A leucine on a strand of the target, a DUF3828 domain-containing protein from Sphingomonas, offers a hydrophobic foothold between an arginine and a glutamate. A helix rich in acidic residues runs nearby. The binder is a 70-residue minibinder.

Target sequence: MRWRAASLLVAAGWLWAGVAPAAQQSAEDYVLSIYEVLPDSDWTKLHYAPKLDVLIRRDQACAKATRAICRLDFDPLCGCQDFAGDYRLESIRSLSATRVEVVIDNGGRQVITIDLEPLGARWAIADIHHKDVPSLVALLSRDVSKE

Starting design: MDRDFAERFFRFQIEKQGPEARLFIDDQDFTFRRDGDRYIVANDNGEREVPADSVDETVERIVDAVEELL

Backbone model:
């Protein structure tokens, strides 16, 4: 005689709470947006990951205070001083979900690798690599005597 | 190759770049050039000619040609 009703728990809704993907834009598509406008852009104003942003700002402050080059005297996105009318974007390809290879020609072919990390809803540049600067983070991390 | 990215890339080439380029696509070397009223896309597998019509049609046909050559 008498036992009370079984309860079925339906909690599926909480398991599938909708979260928009943090990076809806592919790494390739993001890097293309940078290089499409590169000759007309201020590379110091790009969206950098926190570590690299601090290092860039430190080098800018050093250069301002000393009125001289401290660490970086070129645009790291191209490995160049200036853009002539011969800038060409030859390729962009993903090496991984967060690493993109770029080939440009600006008075010579340059191969540049961009490391990205998600920062909020967007990609941020975490490091830049090319033949003469194996790591921008490493270059900007160097101690200089005038600091 | 992601088609939306490829179409955006070639649109940039047509609209903003000069008439000749060396390109890397899926680890293969391509040449891309304008020749009069058409574009030529080539790799070690061959060559394709694409009429230079509207930018939208031209971009779609170039990406089709690249995919055929891969």
């Amino acid at each position: 005689m008498r036992w009370r009703a079984a309860s079925l728990l339906v909690a599926a809704g909480w398991l599938w709470a909708g979260v928009a993907p943090a990076a809806q834009q592919s790494a390739e598509d993001y890097v293309l947006s940078i290089y499409e406008v590169l000759p007309d852009s201020d590379w110091t104003k790009l969206h950098y990951a926190p570590k690299l942003d601090v290092l860039i700002r430190r080098d800018q402050a050093c250069a301002k205070a000393t009125r001289a080059i401290c660490r970086l005297d070129f645009d790291p996105l191209c490995g160049c001083q200036d853009f002539a009318g011969d800038y060409r974007l030859e390729s962009i390809r993903s090496l991984s979900a967060t690493r993109v290879e770029v080939v440009i020609d600006n008075g010579g072919r340059q191969v540049i690798t961009i490391d990205l990390e998600p920062l909020g809803a967007r990609w941020a540049i975490a490091d830049i690599h090319h033949k003469d600067v194996p790591s921008l983070v490493a270059l900007l991390s160097r101690d200089v005597s005038k600091e | 190759m992601d088609r939306d990215f490829a179409e955006r890339f070639f649109r940039f080439q047509i609209e903003k770049q000069g008439p000749e380029a060396r390109l890397f696509i899926d680890d293969q070397d391509f040449t891309f050039r304008r020749d009069g009223d058409r574009y030529i896309v080539a790799n070690d597998n061959g060559e394709r000619e694409v009429p230079a019509d509207s930018v939208d049609e031209t971009v779609e046909r170039i990406v089709d040609a690249v995919e055929e050559l891969l």

That leucine is the target's Leu89. The binder's first helix covers it and the target helix with Phe5, Arg8, Phe9, Phe12 and Gln13, while the following loop and strand lie along target residues 88 to 93. All structures and outcomes here are computed predictions, and none has been confirmed by experiment. Each step is compared with the baseline, the best design so far.

## Step 1: Positions 5 and 27

With binder Phe5 to Tyr and Asp27 to Asn, predicted binding is much weaker. Phe5 rests against the target's Glu28, Asp29, Leu32 and Ile92, and Asp27 forms a salt bridge with its Arg93. The variant cannot be placed reliably. Burying a hydroxyl or removing a charge could each be costly.

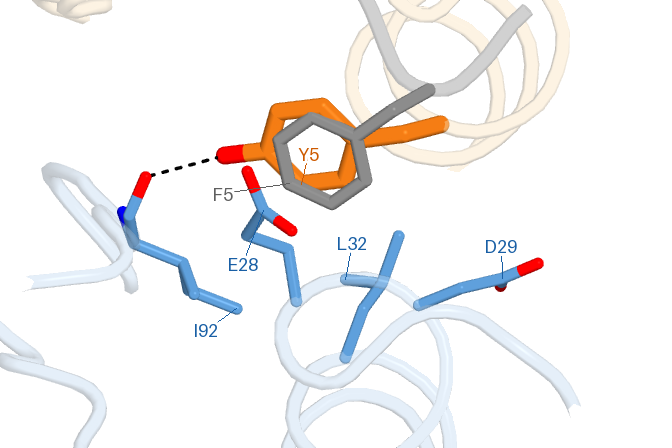
Phe5 to Tyr near target Glu28, Asp29, Leu32 and Ile92, with the old side chain gray, the new one orange and target residues blue. The close-ups each come from a single predicted structure, whose polar contacts are dashed; the text counts only contacts that most of the models share.

## Step 2: Positions 5 and 8

Changing binder Phe5 to Leu and Arg8 to Thr sends computed binding sharply down. Arg8 forms salt bridges with target Asp29 and Glu36 and hydrogen bonds to Ser33 and the Asp29 backbone. Threonine lacks that reach and charge, and leucine covers less surface than phenylalanine. No dependable arrangement emerges.

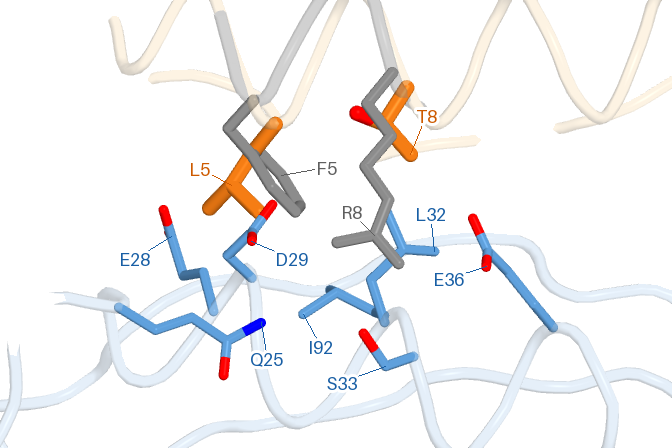
Phe5 to Leu and Arg8 to Thr, overlaid on the baseline pose, near target Asp29, Leu32, Glu36 and Ile92.

## Step 3: Positions 8 and 22

The binder with Arg8 to Leu and Arg22 to Glu is predicted to bind far more weakly. Its position becomes uncertain. Both arginines pair with target acids, Arg22 with Glu90, so the lost positive charge plausibly outweighs any benefit of a glutamate near the target's Arg109.

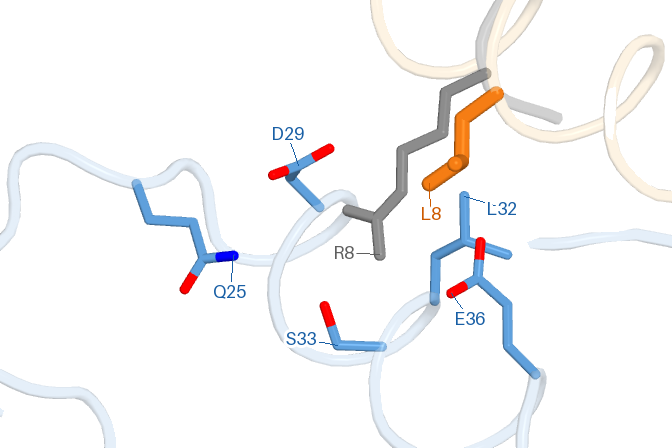
Arg8 to Leu, overlaid on the baseline pose, near target Asp29, Leu32, Ser33 and Glu36.

## Step 4: Positions 27 and 34

After binder Asp27 to Gly and Arg34 to Lys, the modelled interface improves. The loop gives up its salt bridge to target Arg93, and position 34 stays clear of the target. However, binder Phe24 gains a backbone hydrogen bond to target Ser91, and the binder's Asp29 pairs with target Arg109. Glycine may let the loop settle differently, though its effect is not isolated. Both substitutions enter the baseline.

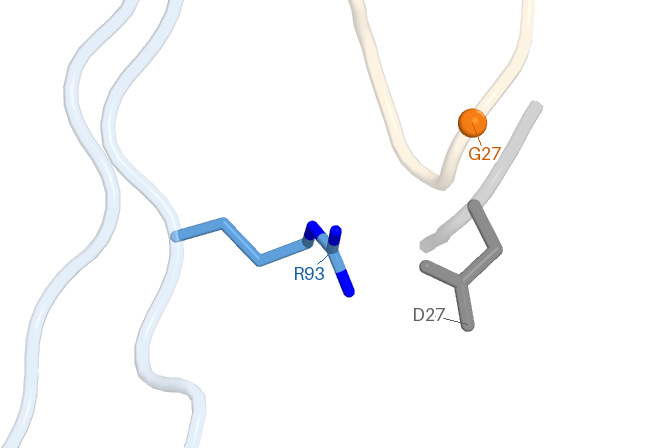
Asp27 to Gly beside target Arg93.

## Step 5: Position 12

Binder Phe12 to Met makes predicted binding much weaker. The ring lies against target Glu36 and Leu89, whereas the methionine variant has no trustworthy placement. In this baseline, a flexible chain may be a poor replacement for the rigid ring.

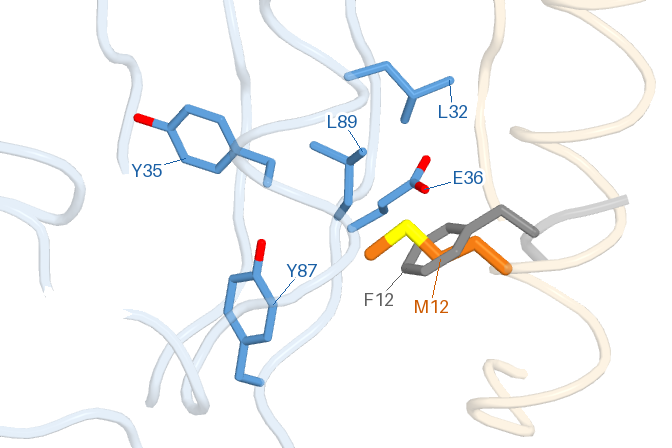
Phe12 to Met among target Leu32, Tyr35, Glu36, Tyr87 and Leu89.

## Step 6: Positions 5 and 8

Computed binding falls steeply with binder Phe5 to Arg and Arg8 to Val. The complex is too uncertain to assign contacts. Valine cannot bridge target Asp29 and Glu36, and arginine at position 5, despite nearby acids, probably suits target Leu32 and Ile92 poorly.

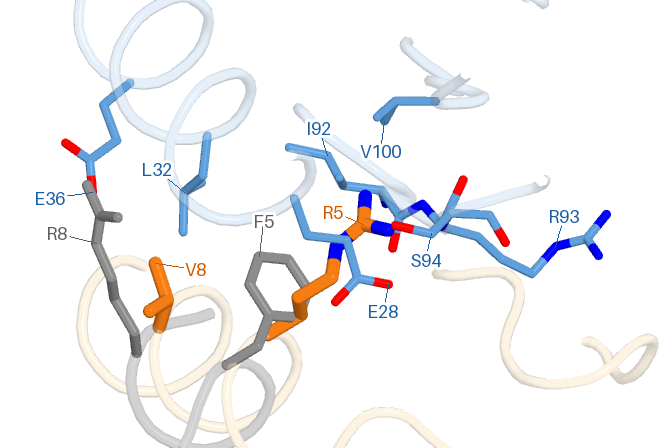
Phe5 to Arg and Arg8 to Val, overlaid on the baseline pose, near target Glu28, Leu32, Glu36 and Ile92.

## Step 7: Positions 17 and 20

Substituting binder Gln17 to Glu and Glu20 to Phe makes the modelled interface deteriorate markedly. Gln17 leans on target Arg88 and hydrogen bonds to the Leu89 backbone; glutamate does neither, perhaps because it cannot donate that bond. Phe20 keeps its backbone bond to Arg88, but the binder shifts, and its Arg22 exchanges the salt bridge with target Glu90 for a backbone bond.

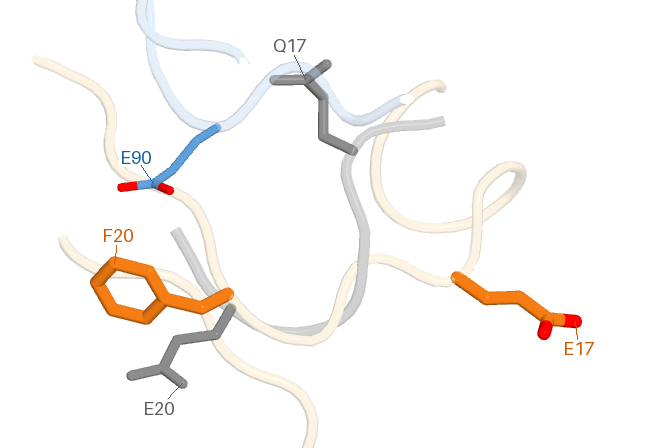
Gln17 to Glu and Glu20 to Phe near target Glu90, with the old binder overlaid on the new pose.

## Step 8: Positions 12 and 17

For binder Phe12 to Asn and Gln17 to Phe, predicted binding is far weaker. No convincing complex results. Asparagine is small and polar for a position covering target Leu89, and phenylalanine cannot make the glutamine's hydrogen bond, so either may be responsible.

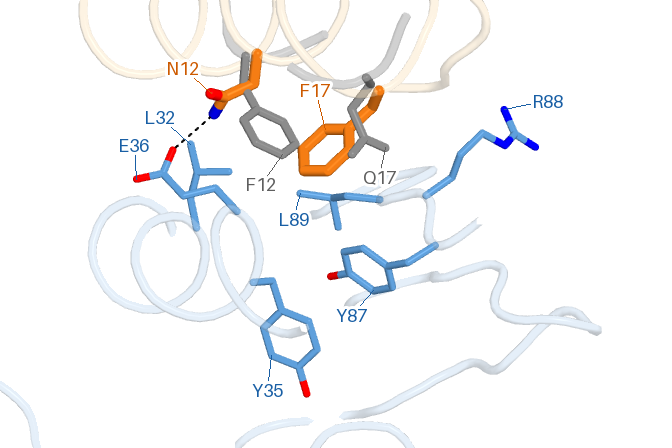
Phe12 to Asn and Gln17 to Phe near target Glu36, Tyr87, Arg88 and Leu89.

## Step 9: Positions 1 and 12

Binder Met1 to Phe and Phe12 to Tyr lower computed binding substantially. Position 1 stays off the target, and Tyr12 still meets target Glu36 and Leu89. Yet binder Phe9 leaves Leu89, while Arg8 loses its bond to target Ser33 and Arg22 its salt bridge to target Glu90. The added hydroxyl may disturb how the helix sits.

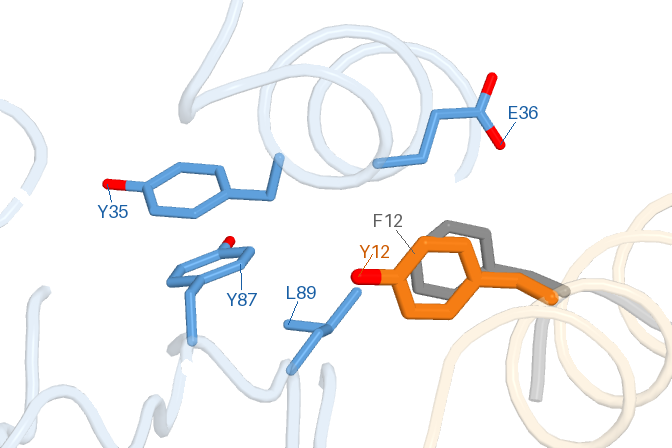
Phe12 to Tyr among target Tyr35, Glu36, Tyr87 and Leu89.

## Step 10: Positions 9 and 21

A binder carrying Phe9 to Leu and Ala21 to Trp is predicted to bind much more weakly. Phe9 spans target Leu89, Glu90 and Ser91, while Ala21 only grazes Arg88. The new placement is unreliable, possibly because leucine covers too little or tryptophan crowds the strand.

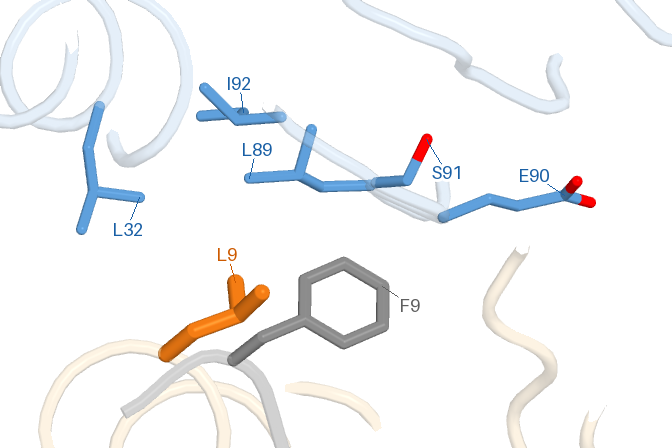
Phe9 to Leu near target Leu32, Leu89, Glu90, Ser91 and Ile92.

## Step 11: Positions 21 and 26

The modelled interface deteriorates considerably with binder Ala21 to Met and Asp26 to Ser. Met21 merely brushes target Arg88, as alanine does, and position 26 remains out of contact. Binder Glu20 and Phe24 lose their backbone bonds to target Arg88 and Ser91, and the Arg22 salt bridge breaks. The substituted residues' own contacts do not explain this.

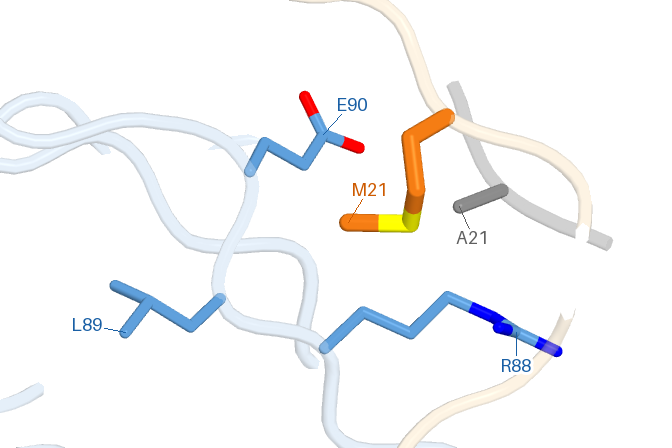
Ala21 to Met beside target Arg88, Leu89 and Glu90.

## Step 12: Positions 4 and 17

With binder Asp4 to Glu and Gln17 to Asp, computed binding goes down a long way. Position 4 makes no lasting contact, and Asp17 abandons target Arg88 and Leu89. The binder shifts, and its Arg8 loses hydrogen bonds to the target helix. As in step 7, an acid at position 17 fails to engage the neighboring arginine.

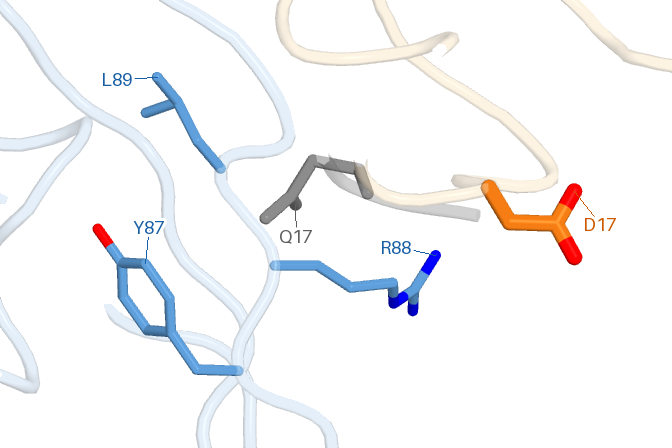
Gln17 to Asp near target Tyr87, Arg88 and Leu89.

## Step 13: Positions 18 and 20

Predicted binding is stronger with binder Gly18 to Ser and Glu20 to Tyr. Position 18 skims target Arg88 as before. Tyr20 trades the backbone bond to Arg88 for a contact with target Glu90, replacing an acid near that glutamate with a neutral ring, which may help. The binder shifts, bringing its Phe9 onto target Ile92 and Pro19 onto Arg88, although Arg8 loses hydrogen bonds and Gln17 leaves Arg88. Both substitutions are carried forward, and neither can take sole credit.

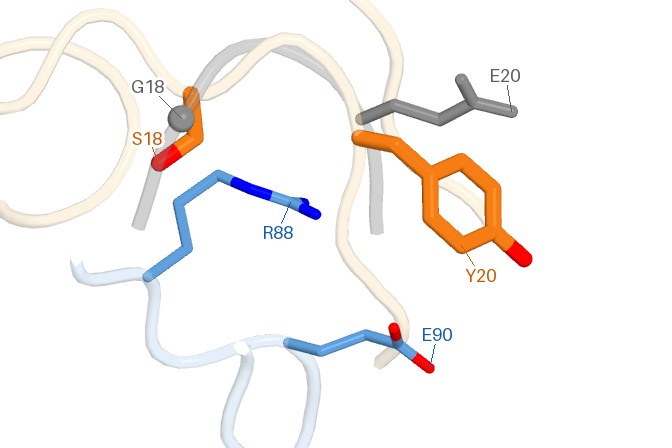
Gly18 to Ser and Glu20 to Tyr near target Arg88 and Glu90, with the old binder overlaid on the new pose.

## Step 14: Position 23

Binder Leu23 to Gly is predicted to bind much more weakly. Leucine makes only glancing contact with target Ile92, but its removal also separates binder Phe9 from Ile92 and breaks the Arg22 salt bridge to target Glu90. It probably supports the strand and the neighboring helix.

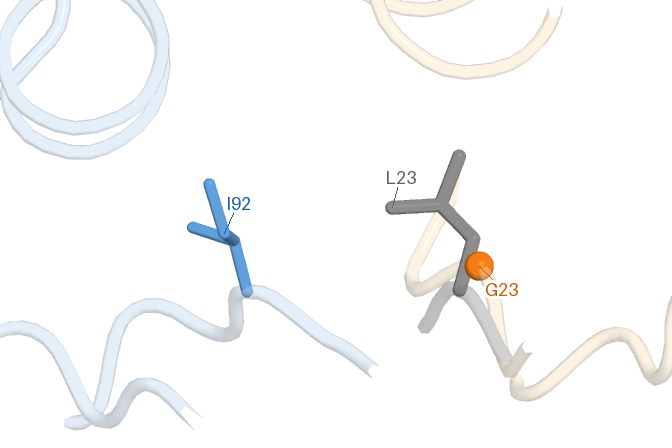
Leu23 to Gly beside target Ile92.

## Step 15: Position 22

Computed binding goes down with binder Arg22 to Leu. The backbone hydrogen bond to target Glu90 survives, but the salt bridge to it and the contacts with target Ser91 disappear. These polar interactions appear to be worth more than relief from the like charge of target Arg109.

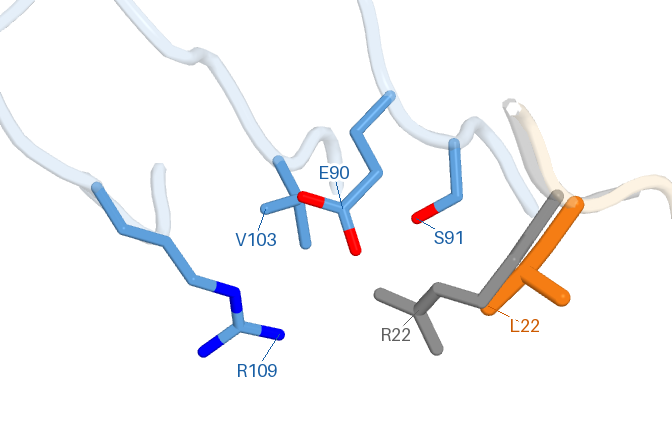
Arg22 to Leu among target Glu90, Ser91, Val103 and Arg109.

## Step 16: Positions 5 and 18

Binder Phe5 to Pro and Ser18 to Arg leave predicted binding far weaker. The binder's location is unresolved. Proline removes the ring from target Glu28, Asp29 and Leu32 and may distort the helix, while Arg18 could put a positive charge beside target Arg88.

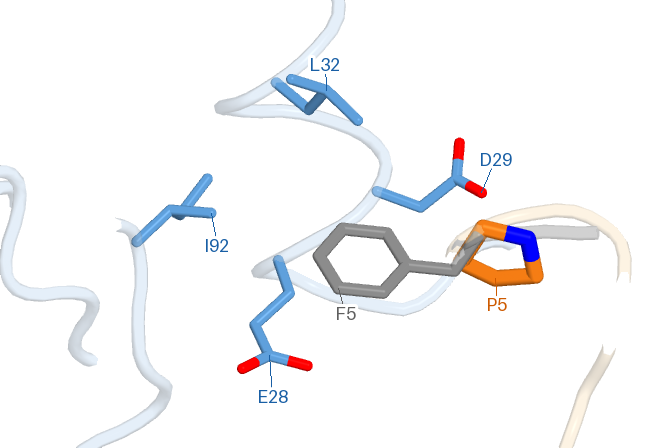
Phe5 to Pro, overlaid on the baseline pose, near target Glu28, Asp29, Leu32 and Ile92.

## Step 17: Position 12

When binder Phe12 to Met is applied to the current baseline, the modelled interface improves. Methionine keeps the contacts with target Glu36 and Leu89, and binder Arg8 now also lies against Glu36, although binder Asp4 approaches the like-charged target Asp29. The same substitution has the opposite effect in step 5, so the shifted pose from step 13 may be what suits a flexible side chain. Met12 joins the baseline.

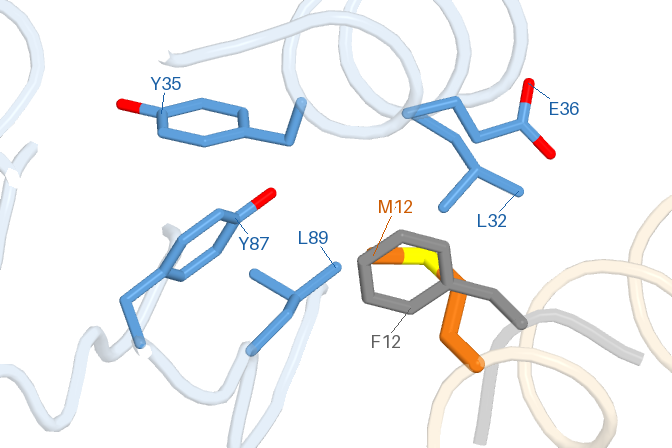
Phe12 to Met among target Leu32, Tyr35, Glu36, Tyr87 and Leu89.

## Step 18: Positions 22 and 23

Replacing binder Arg22 with Met and Leu23 with Asn reduces computed binding greatly. No reliable complex forms in the prediction. In this baseline Arg22 bonds to target Glu90 only through the backbone, and Leu23 lightly touches target Ile92. The strand may miss the leucine's hydrophobic support, the arginine's charge, or both.

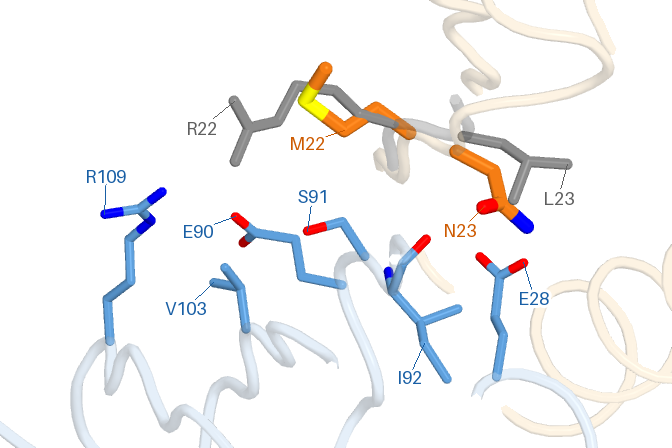
Arg22 to Met and Leu23 to Asn near target Glu90, Ser91, Ile92 and Arg109.

## Step 19: Positions 12 and 20

With binder Met12 to Phe and Tyr20 to Ala, the modelled interface deteriorates sharply. Phe12 still meets target Glu36 and Leu89, but alanine cannot reach target Glu90. Binder Phe9 leaves Leu89 and Arg8 no longer lies against Glu36, while Lys16 gains contact with target Tyr87. Undoing step 17 probably explains part of the loss, and removing the tyrosine may add to it.

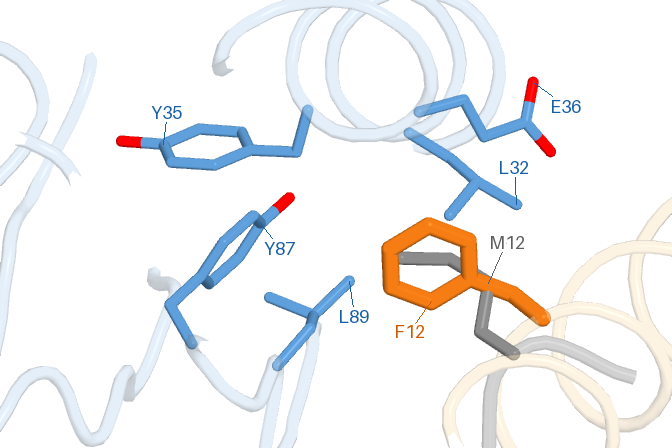
Met12 to Phe among target Leu32, Tyr35, Glu36, Tyr87 and Leu89.

## What the predictions favor

The best design is that of step 17, carrying Phe12 to Met, Gly18 to Ser, Glu20 to Tyr, Asp27 to Gly and Arg34 to Lys. It is predicted to bind far more tightly than the starting design, with a confidently modelled interface.

Final design: MDRDFAERFFRMQIEKQSPYARLFIDGQDFTFRKDGDRYIVANDNGEREVPADSVDETVERIVDAVEELL

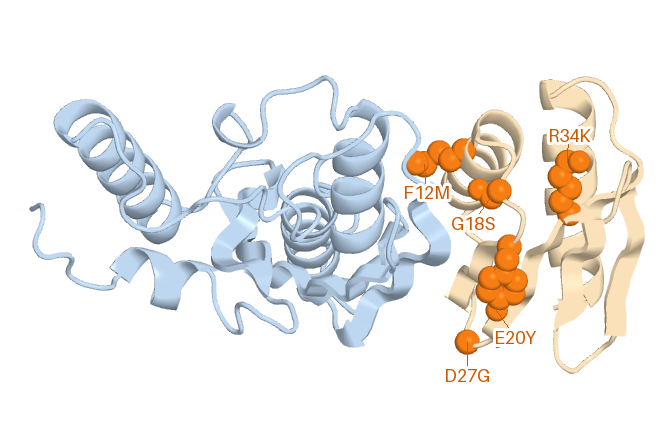
The final complex, with the target pale blue, the binder pale orange and side chains that differ from the start as orange spheres.

The predictions favor a binder helix that covers the target's Leu32, Leu89 and Ile92, with phenylalanines at positions 5 and 9 and an arginine at 8 to pair with target Asp29 and Glu36. Every variant replacing these fares badly, though always with a second substitution. Position 12 suits a hydrophobic side chain, methionine or phenylalanine depending on its surroundings. Binder Gln13 and Lys16 add hydrogen bonds to the target backbone at Leu89 and Gly85.

Along the binder strand, the predictions favor tyrosine at 20, alongside Ser18, to lie against target Glu90. They also favor arginine at 22 and a supporting leucine at 23. The acid at 27 is dispensable, and in the final design the binder's Asp29 pairs with target Arg93.

The clearest things to avoid are glycine at 23 and leucine at 22. Paired substitutions also argue against acids at 17, polar groups at 12, bulky residues at 21 and any loss of the positive charge facing the target's acidic helix.